Side-chain changes in a nanobody against a Pontibacter LuxR-family regulator

The surface this nanobody covers is formed largely by the two ends of its target, a LuxR-family regulatory protein from Pontibacter (possibly a single domain of it). It takes in an N-terminal loop, the helix that follows, parts of the later helices and the C-terminal tail. All structures and binding effects here come from a computer model, not from measurement.

Target sequence: MLKNVQLLNKQECQVIAYLADGLTHEQIGKKLEWSELTVESRLEEMMRKLNMSHSYQLISWAYLEGVLK

Starting nanobody: EVQLVESGGGVVQPGGSLRLSCAASGFTSDYYIDEWVRQAPGKGPEWVSSIFSPSGGTLYADSVKGRFTISRDNSKNTLYLQMNSLRPEDTALYYCARGVIEISGTEVDYEYYSSQGTLVTVSS

In silico complex, binder last:
Amino acid sequence: MLKNVQLLNKQECQVIAYLADGLTHEQIGKKLEWSELTVESRLEEMMRKLNMSHSYQLISWAYLEGVLK
Amino acid sequence: EVQLVESGGGVVQPGGSLRLSCAASGFTSDYYIDEWVRQAPGKGPEWVSSIFSPSGGTLYADSVKGRFTISRDNSKNTLYLQMNSLRPEDTALYYCARGVIEISGTEVDYEYYSSQGTLVTVSS
Repeated sequence: MLKNVQLLNKQECQVIAYLADGLTHEQIGKKLEWSELTVESRLEEMMRKLNMSHSYQLISWAYLEGVLK
Repeated sequence: EVQLVESGGGVVQPGGSLRLSCAASGFTSDYYIDEWVRQAPGKGPEWVSSIFSPSGGTLYADSVKGRFTISRDNSKNTLYLQMNSLRPEDTALYYCARGVIEISGTEVDYEYYSSQGTLVTVSS
């Protein structure tokens, strides 16, 4: 029984990685073959799930957890 | 080989309590997100709670806040879900999962593992 309810999936982790590398939403979209609007929608969803209000908190969280090195 | 093996399911009356356990073995990374997911009969899966390693930070679905507590005993490599004030709508197959995540530069290594599940039935 497969689950679509992971807190974070691989693509969401990839967005975090690109944000930490300094890419704009437009550039992230090019990397993932998503529109810029899709990138922004996914970021809003991620922040909501993680109880965050701004994308810099995603990056800070990733470094504090050791996910980003 | 990696394994997640859950236990502790059963039948309980409304208002009762159960504690689920999930023993992890074969994993080599300290960086992961452990979670509990449930699936009620005839419904899709529902995320219940997560705990981050190594920080120990926790998150809960609104439907279980204040009643359920996720925890982890690192010495036993075991994840727990303490379920209090159980309601009939908590009846479901409960399974644990681990997302192992590592980001190096822009390279993402992500592996997701789940258990078979243990049935929790809340009925009078």

Numbering is sequential along each chain and follows no antibody scheme. Mutations are always in the nanobody, and each candidate is built on the running best, initially the starting sequence.

Candidate 1 combines Glu102→Tyr, Tyr110→Asp and Tyr112→Arg in CDR3. Glu102 grazes the target's tail, and Tyr112 rests on target Gln6. Tyr110 lies across target Leu8, Asn9, Lys10 and Cys13, hydrogen bonding to Gln6 and the Leu8 backbone. The variant is predicted to bind worse and is dropped. It has no reliable modelled placement, so the lost aromatic contacts are only a plausible cause.

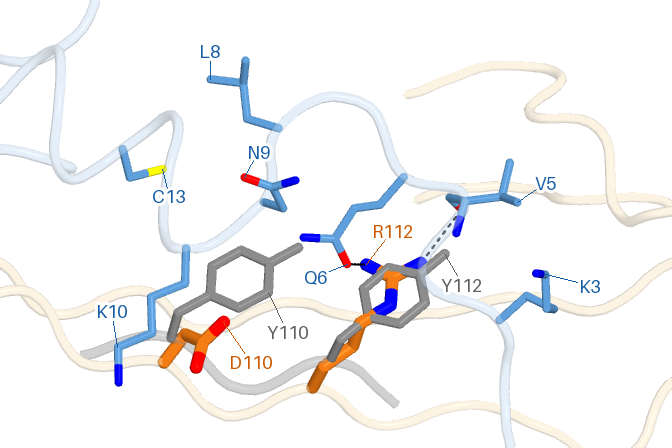
Tyr110→Asp and Tyr112→Arg near target Gln6, Leu8 and Lys10, with old side chains gray, new ones orange and target residues blue. Each close-up shows one of several predicted models, with close polar atoms joined by dashes; the text goes by what most predictions agree on, which may be fewer bonds.

Candidate 2 carries Tyr31→Asn, Glu102→Ile and Val108→Gln. Tyr31, in CDR1, meets target Glu65 and Gly66, Glu102 skims the tail, and Val108 sits against target Cys13 and Gln14. Judged against the running best, the set confers greatly diminished predicted binding. The binding mode is uncertain, but polar amides may be poor substitutes for two packing side chains.

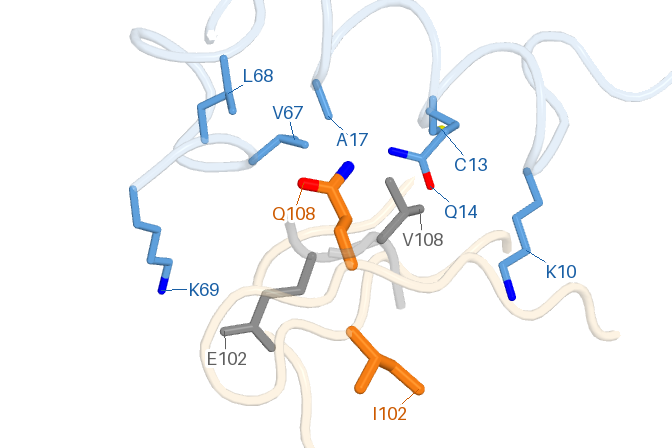
Val108→Gln and Glu102→Ile, overlaid on the earlier pose, near target Cys13, Gln14 and Lys69.

In candidate 3, Tyr31→Asp, Tyr110→Ile and Tyr112→Glu are examined, replacing rings that touch the target's Glu65 region and N-terminal stretch. Predicted binding is sharply diminished. No dependable complex emerges, possibly because so much aromatic surface disappears at once.

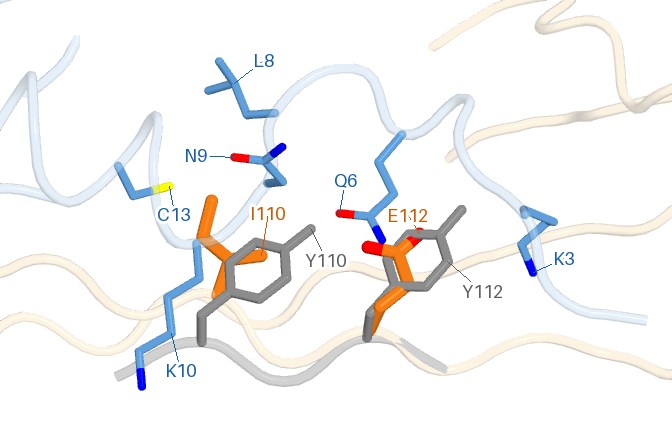
Tyr110→Ile and Tyr112→Glu, overlaid on the earlier pose, near target Gln6, Leu8 and Cys13.

Candidate 4 pairs Pro54→Lys in CDR2 with Thr106→Arg in CDR3. Pro54 hardly reaches target Glu65, while Thr106 contacts target Tyr18 and Asp21 and bonds through its backbone to Gln14. This variant is predicted to bind better and becomes the running best. Lys54 now lies against Glu65. Arg106 keeps the threonine's contacts, reaches target Leu23 and forms a salt bridge with Asp21, though it also approaches the positive target Lys31. Either new cation could be helping beside its acidic neighbor.

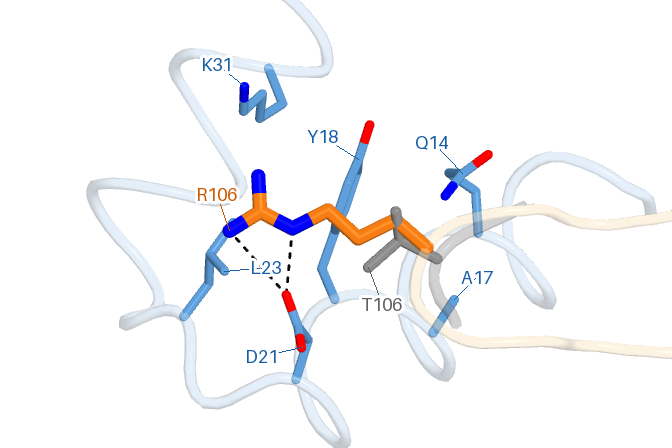
Thr106→Arg with target Gln14, Tyr18, Asp21, Leu23 and Lys31.

Candidate 5 makes Arg106→Tyr and Tyr110→Thr, changing the partner of target Asp21 and the ring over target Leu8. Against the running best, the pair confers much weaker computed binding. Its contacts cannot be assigned with confidence, although threonine is probably too short to cover what Tyr110 does.

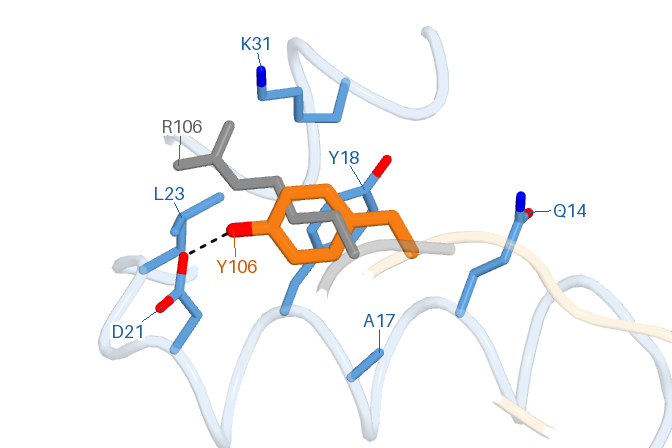
Arg106→Tyr with target Tyr18, Asp21 and Leu23.

Candidate 6 examines Tyr31→Phe, Lys54→Arg and Arg106→Thr. The outgoing residues touch target Gly66, Glu65 and the Asp21 patch, respectively. Predicted binding is enhanced, and all three are carried forward. Phe31 still meets Gly66, Thr106 resumes its original contacts, and Arg54 adds a hydrogen bond from its backbone to Glu65. Nanobody Ile33 also gains contact with target Trp61. The Asp21 salt bridge therefore looks dispensable, and the gain may come from a closer fit around Trp61 and Glu65.

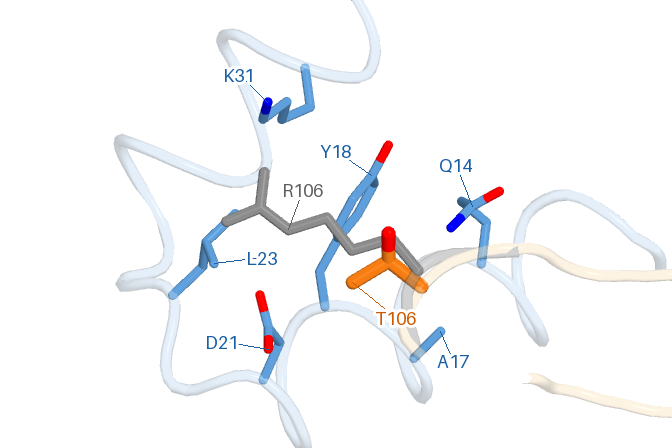
Arg106→Thr with target Gln14, Tyr18, Asp21 and Lys31.

Candidate 7 has Glu35→Arg and Tyr112→Met. Both old residues contact target Gln6, and Glu35 also touches target Leu7 and hydrogen bonds to its backbone. The variant is expected to bind far worse and finds no convincing orientation. An arginine side chain cannot accept a backbone hydrogen bond as a carboxylate can, which may contribute.

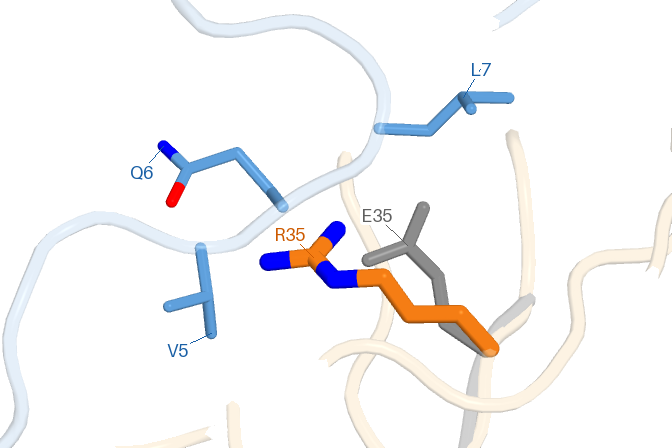
Glu35→Arg, overlaid on the earlier pose, beside target Val5, Gln6 and Leu7.

Candidate 8 brings Ser50→Met, at a position that only brushes target Leu7, and Val108→Ala, over target Cys13 and Gln14. Judged against the running best, they confer greatly reduced modelled binding. The geometry is unresolved, so crowding by methionine and a gap left by alanine both remain guesses.

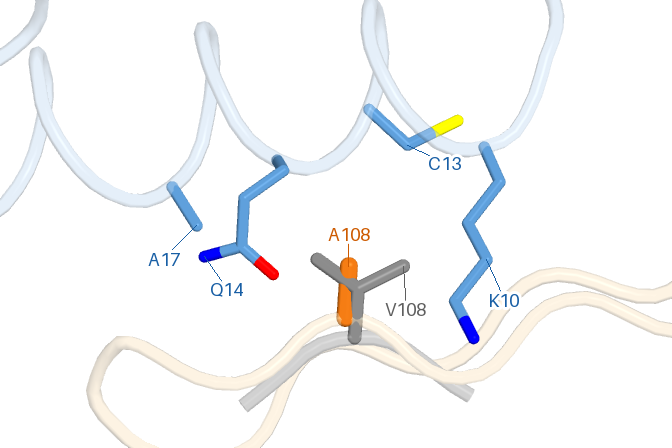
Val108→Ala with target Lys10, Cys13, Gln14 and Ala17.

Candidate 9 tests Phe52→Asn and Tyr110→Glu. Phe52 bridges target Leu7, Trp61 and Glu65, while Tyr110 covers the start of the target's first helix. Predicted binding is severely diminished, with no trustworthy pose. Stripping aromatic packing from two separate patches is a likely reason.

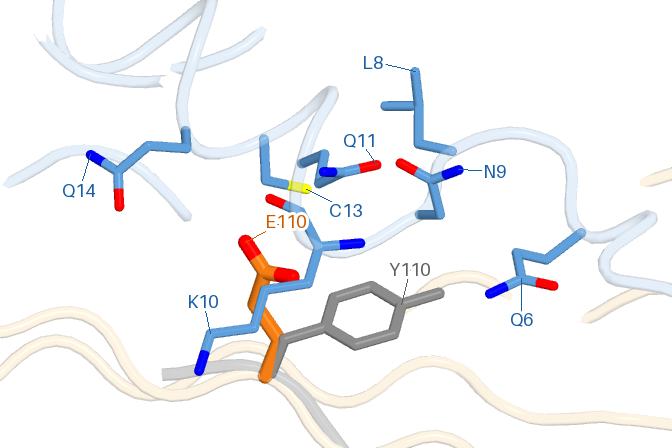
Tyr110→Glu, overlaid on the earlier pose, near target Leu8, Asn9, Lys10 and Cys13.

Candidate 10 joins Phe31→Leu, next to target Gly66, with Ile103→Pro. Ile103 nestles against target Ala17 and Leu68, and its backbone pairs with those of target Val67 and Lys69. The variant is predicted to bind far worse. Leu31 still touches Gly66 and Pro103 lies along the tail, but the backbone pairing is gone, as is the bond from Arg54 to target Glu65. Proline has no amide hydrogen to donate and restricts the backbone, making it the likelier cause.

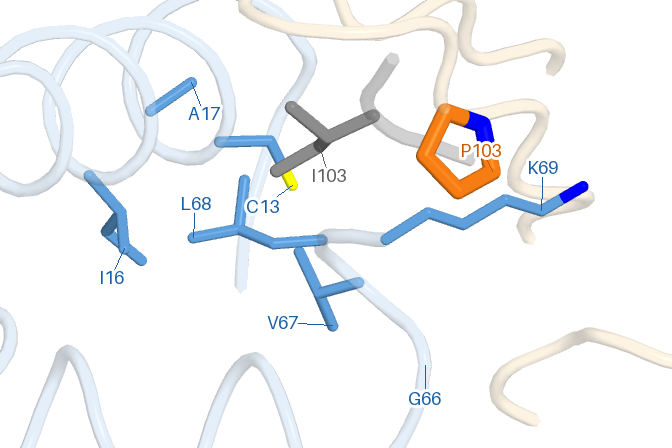
Ile103→Pro with target Ala17, Val67, Leu68 and Lys69.

Candidate 11 introduces Ile103→Trp, Thr106→Ser and Tyr110→Lys, at the positions holding the target's tail, its Tyr18 patch and its Leu8 stretch. Relative to the running best, these confer much poorer predicted binding. Trp103 bonds to the target's Val67 backbone but gives up the main-chain pairing and Ala17. Ser106 loses target Tyr18 and Asp21. Lys110 keeps the tyrosine's hydrogen-bond partners yet packs only against target Lys10, suggesting that polar bonds do not make up for lost fit.

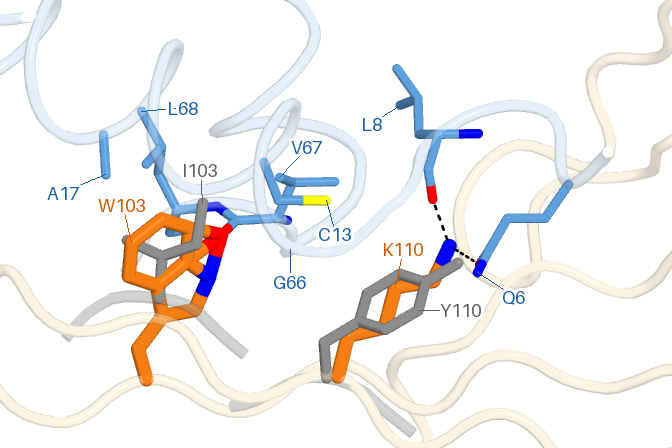
Tyr110→Lys and Ile103→Trp with target Gln6, Leu8, Val67 and Leu68.

In candidate 12, Leu59→Met and Tyr110→Phe are examined. Leu59 contacts target Leu7 and Leu50, and Tyr110 hydrogen bonds to target Gln6 and Leu8. Computed binding is greatly diminished. Phe110 preserves the ring packing without those bonds, and Met59 loses Leu7. The tyrosine hydroxyl may well matter, but its effect cannot be separated from that of Met59.

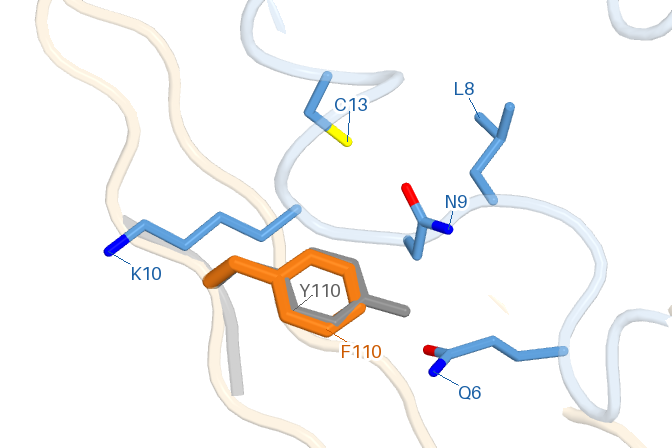
Tyr110→Phe with target Gln6, Leu8, Asn9, Lys10 and Cys13.

Candidate 13 combines Phe31→Tyr and Ser104→Val. Phe31 rests on target Gly66, and Ser104 scarcely meets target Lys69. The variant is predicted to bind better and becomes the running best. Both new side chains lie against Lys69, and Ile103 regains contact with target Cys13. Lysine's long hydrocarbon stem offers a packing surface, so either or both may help secure the tail.

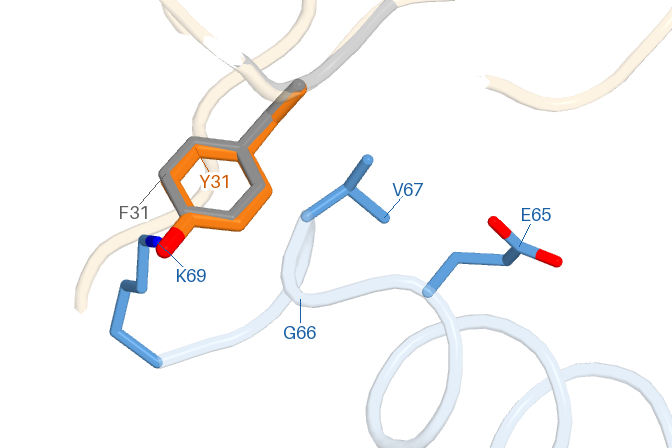
Phe31→Tyr with target Glu65, Gly66, Val67 and Lys69.

Candidate 14 carries Ser50→Tyr, Val104→Ile and Tyr110→Lys. Ser50 grazes target Leu7, Val104 touches target Lys69, and Tyr110 covers target Leu8 through Lys10 and Cys13. Judged against the running best, the trio confers far weaker predicted binding. No firm placement results. Losing the ring at 110 is again a suspect, as is extra bulk at 50.

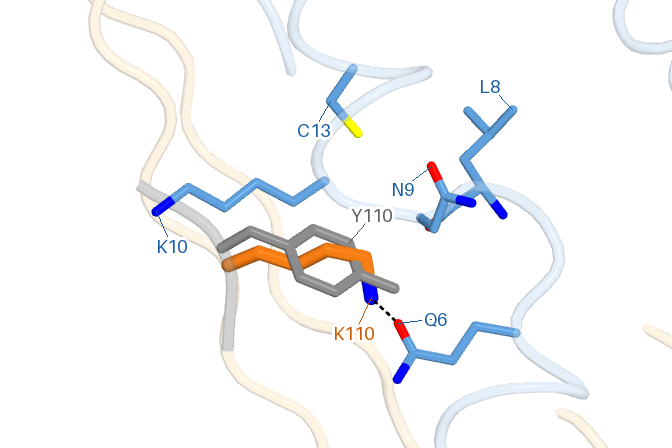
Tyr110→Lys with target Leu8, Asn9, Lys10 and Cys13.

Candidate 15 examines Leu59→Ile, Ile103→Pro and Gly105→Lys. Leu59 sits on target Leu7 and Leu50, Ile103 pairs with the tail, and Gly105 lightly touches target Ala17 and Leu68. Modelled binding is strongly diminished. Ile59 retains both leucines, Lys105 finds no lasting partner, and Pro103 again lacks the backbone bonds. That repetition supports a need for the pairing without isolating it.

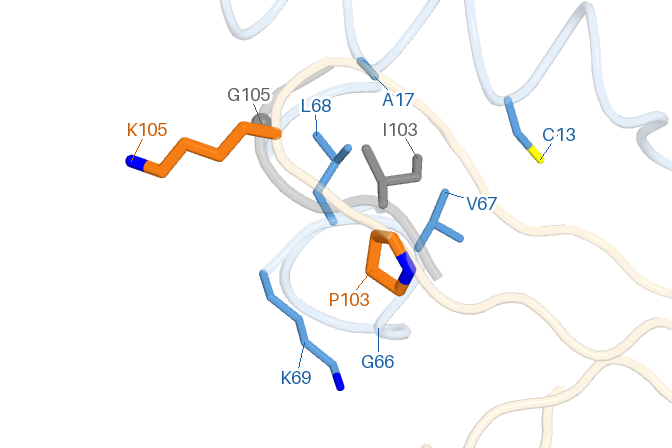
Ile103→Pro and Gly105→Lys with target Ala17, Val67, Leu68 and Lys69.

Candidate 16 makes Ser55→Arg, Ile101→Leu and Tyr110→Glu. Ser55 bonds to target Glu65 through both backbone and side chain, Ile101 touches target Cys13 and Val67, and Tyr110 holds the target's Leu8 stretch. The variant is expected to bind far worse. Arg55 lies against target Leu64 and Glu65 without the side-chain bond, while Leu101 keeps the same partners. Glu110 forms a salt bridge with target Lys3 and bonds to Gln6, but abandons Leu8, Asn9 and Cys13. The new polar contacts apparently fail to offset the losses.

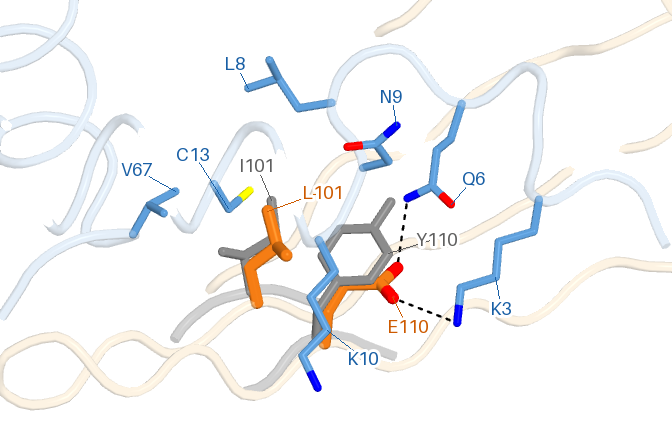
Tyr110→Glu and Ile101→Leu with target Lys3, Gln6, Cys13 and Val67.

Candidate 17 pairs Glu35→Val with Tyr112→Gln. Both old residues touch target Gln6, and Glu35 bonds to the target's Leu7 backbone. Against the running best, the pair confers greatly diminished predicted binding. Gln112 still meets Gln6, whereas Val35 loses the bond and nearly all contact. This points toward Glu35, though both candidates that replace it also remove Tyr112.

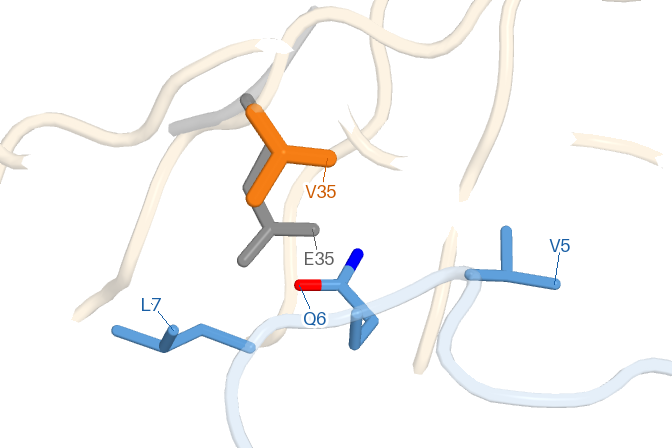
Glu35→Val beside target Val5, Gln6 and Leu7.

The best design overall is candidate 13, which differs from the start only by Pro54→Arg and Ser104→Val. It is predicted to bind far better than the start, with moderate confidence in the modelled interface.

Final nanobody: EVQLVESGGGVVQPGGSLRLSCAASGFTSDYYIDEWVRQAPGKGPEWVSSIFSRSGGTLYADSVKGRFTISRDNSKNTLYLQMNSLRPEDTALYYCARGVIEIVGTEVDYEYYSSQGTLVTVSS

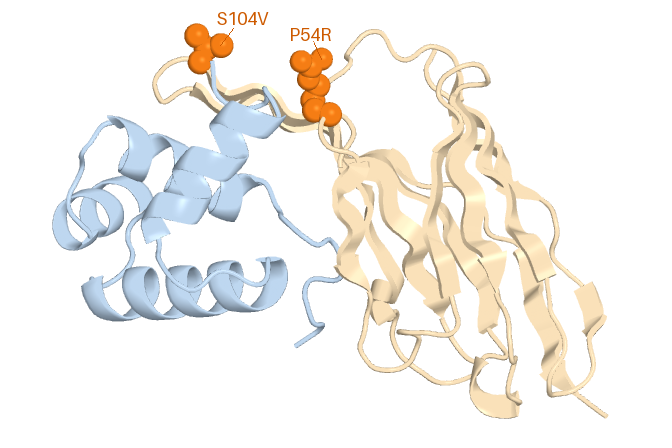
The whole final complex, with the target pale blue, the nanobody pale orange and the side chains from Pro54→Arg and Ser104→Val as orange spheres.

For this target, the predictions favor a binder that hydrogen bonds to exposed backbone at both ends of the chain and packs closely around those bonds. At the N-terminal end, that means glutamate at nanobody position 35 for target Leu7, tyrosine at 110 with both ring and hydroxyl for Leu8, and Tyr112 beside Gln6. At the tail, it means isoleucine at 103 with its backbone free to pair, plus Tyr31 and Val104 against target Lys69. Between them, the favored designs keep hydrophobic Phe52 and Leu59 on target Leu7 and Leu50, Ile101 and Val108 on target Cys13, and Arg54 with Ser55 at target Glu65. Position 106 accommodates threonine or arginine.

The predictions disfavor proline at 103, bulk at 50, replacing Glu35 or Tyr110, and trading packed rings for small or charged side chains. Since every candidate changes several residues, these single-position preferences remain inferences.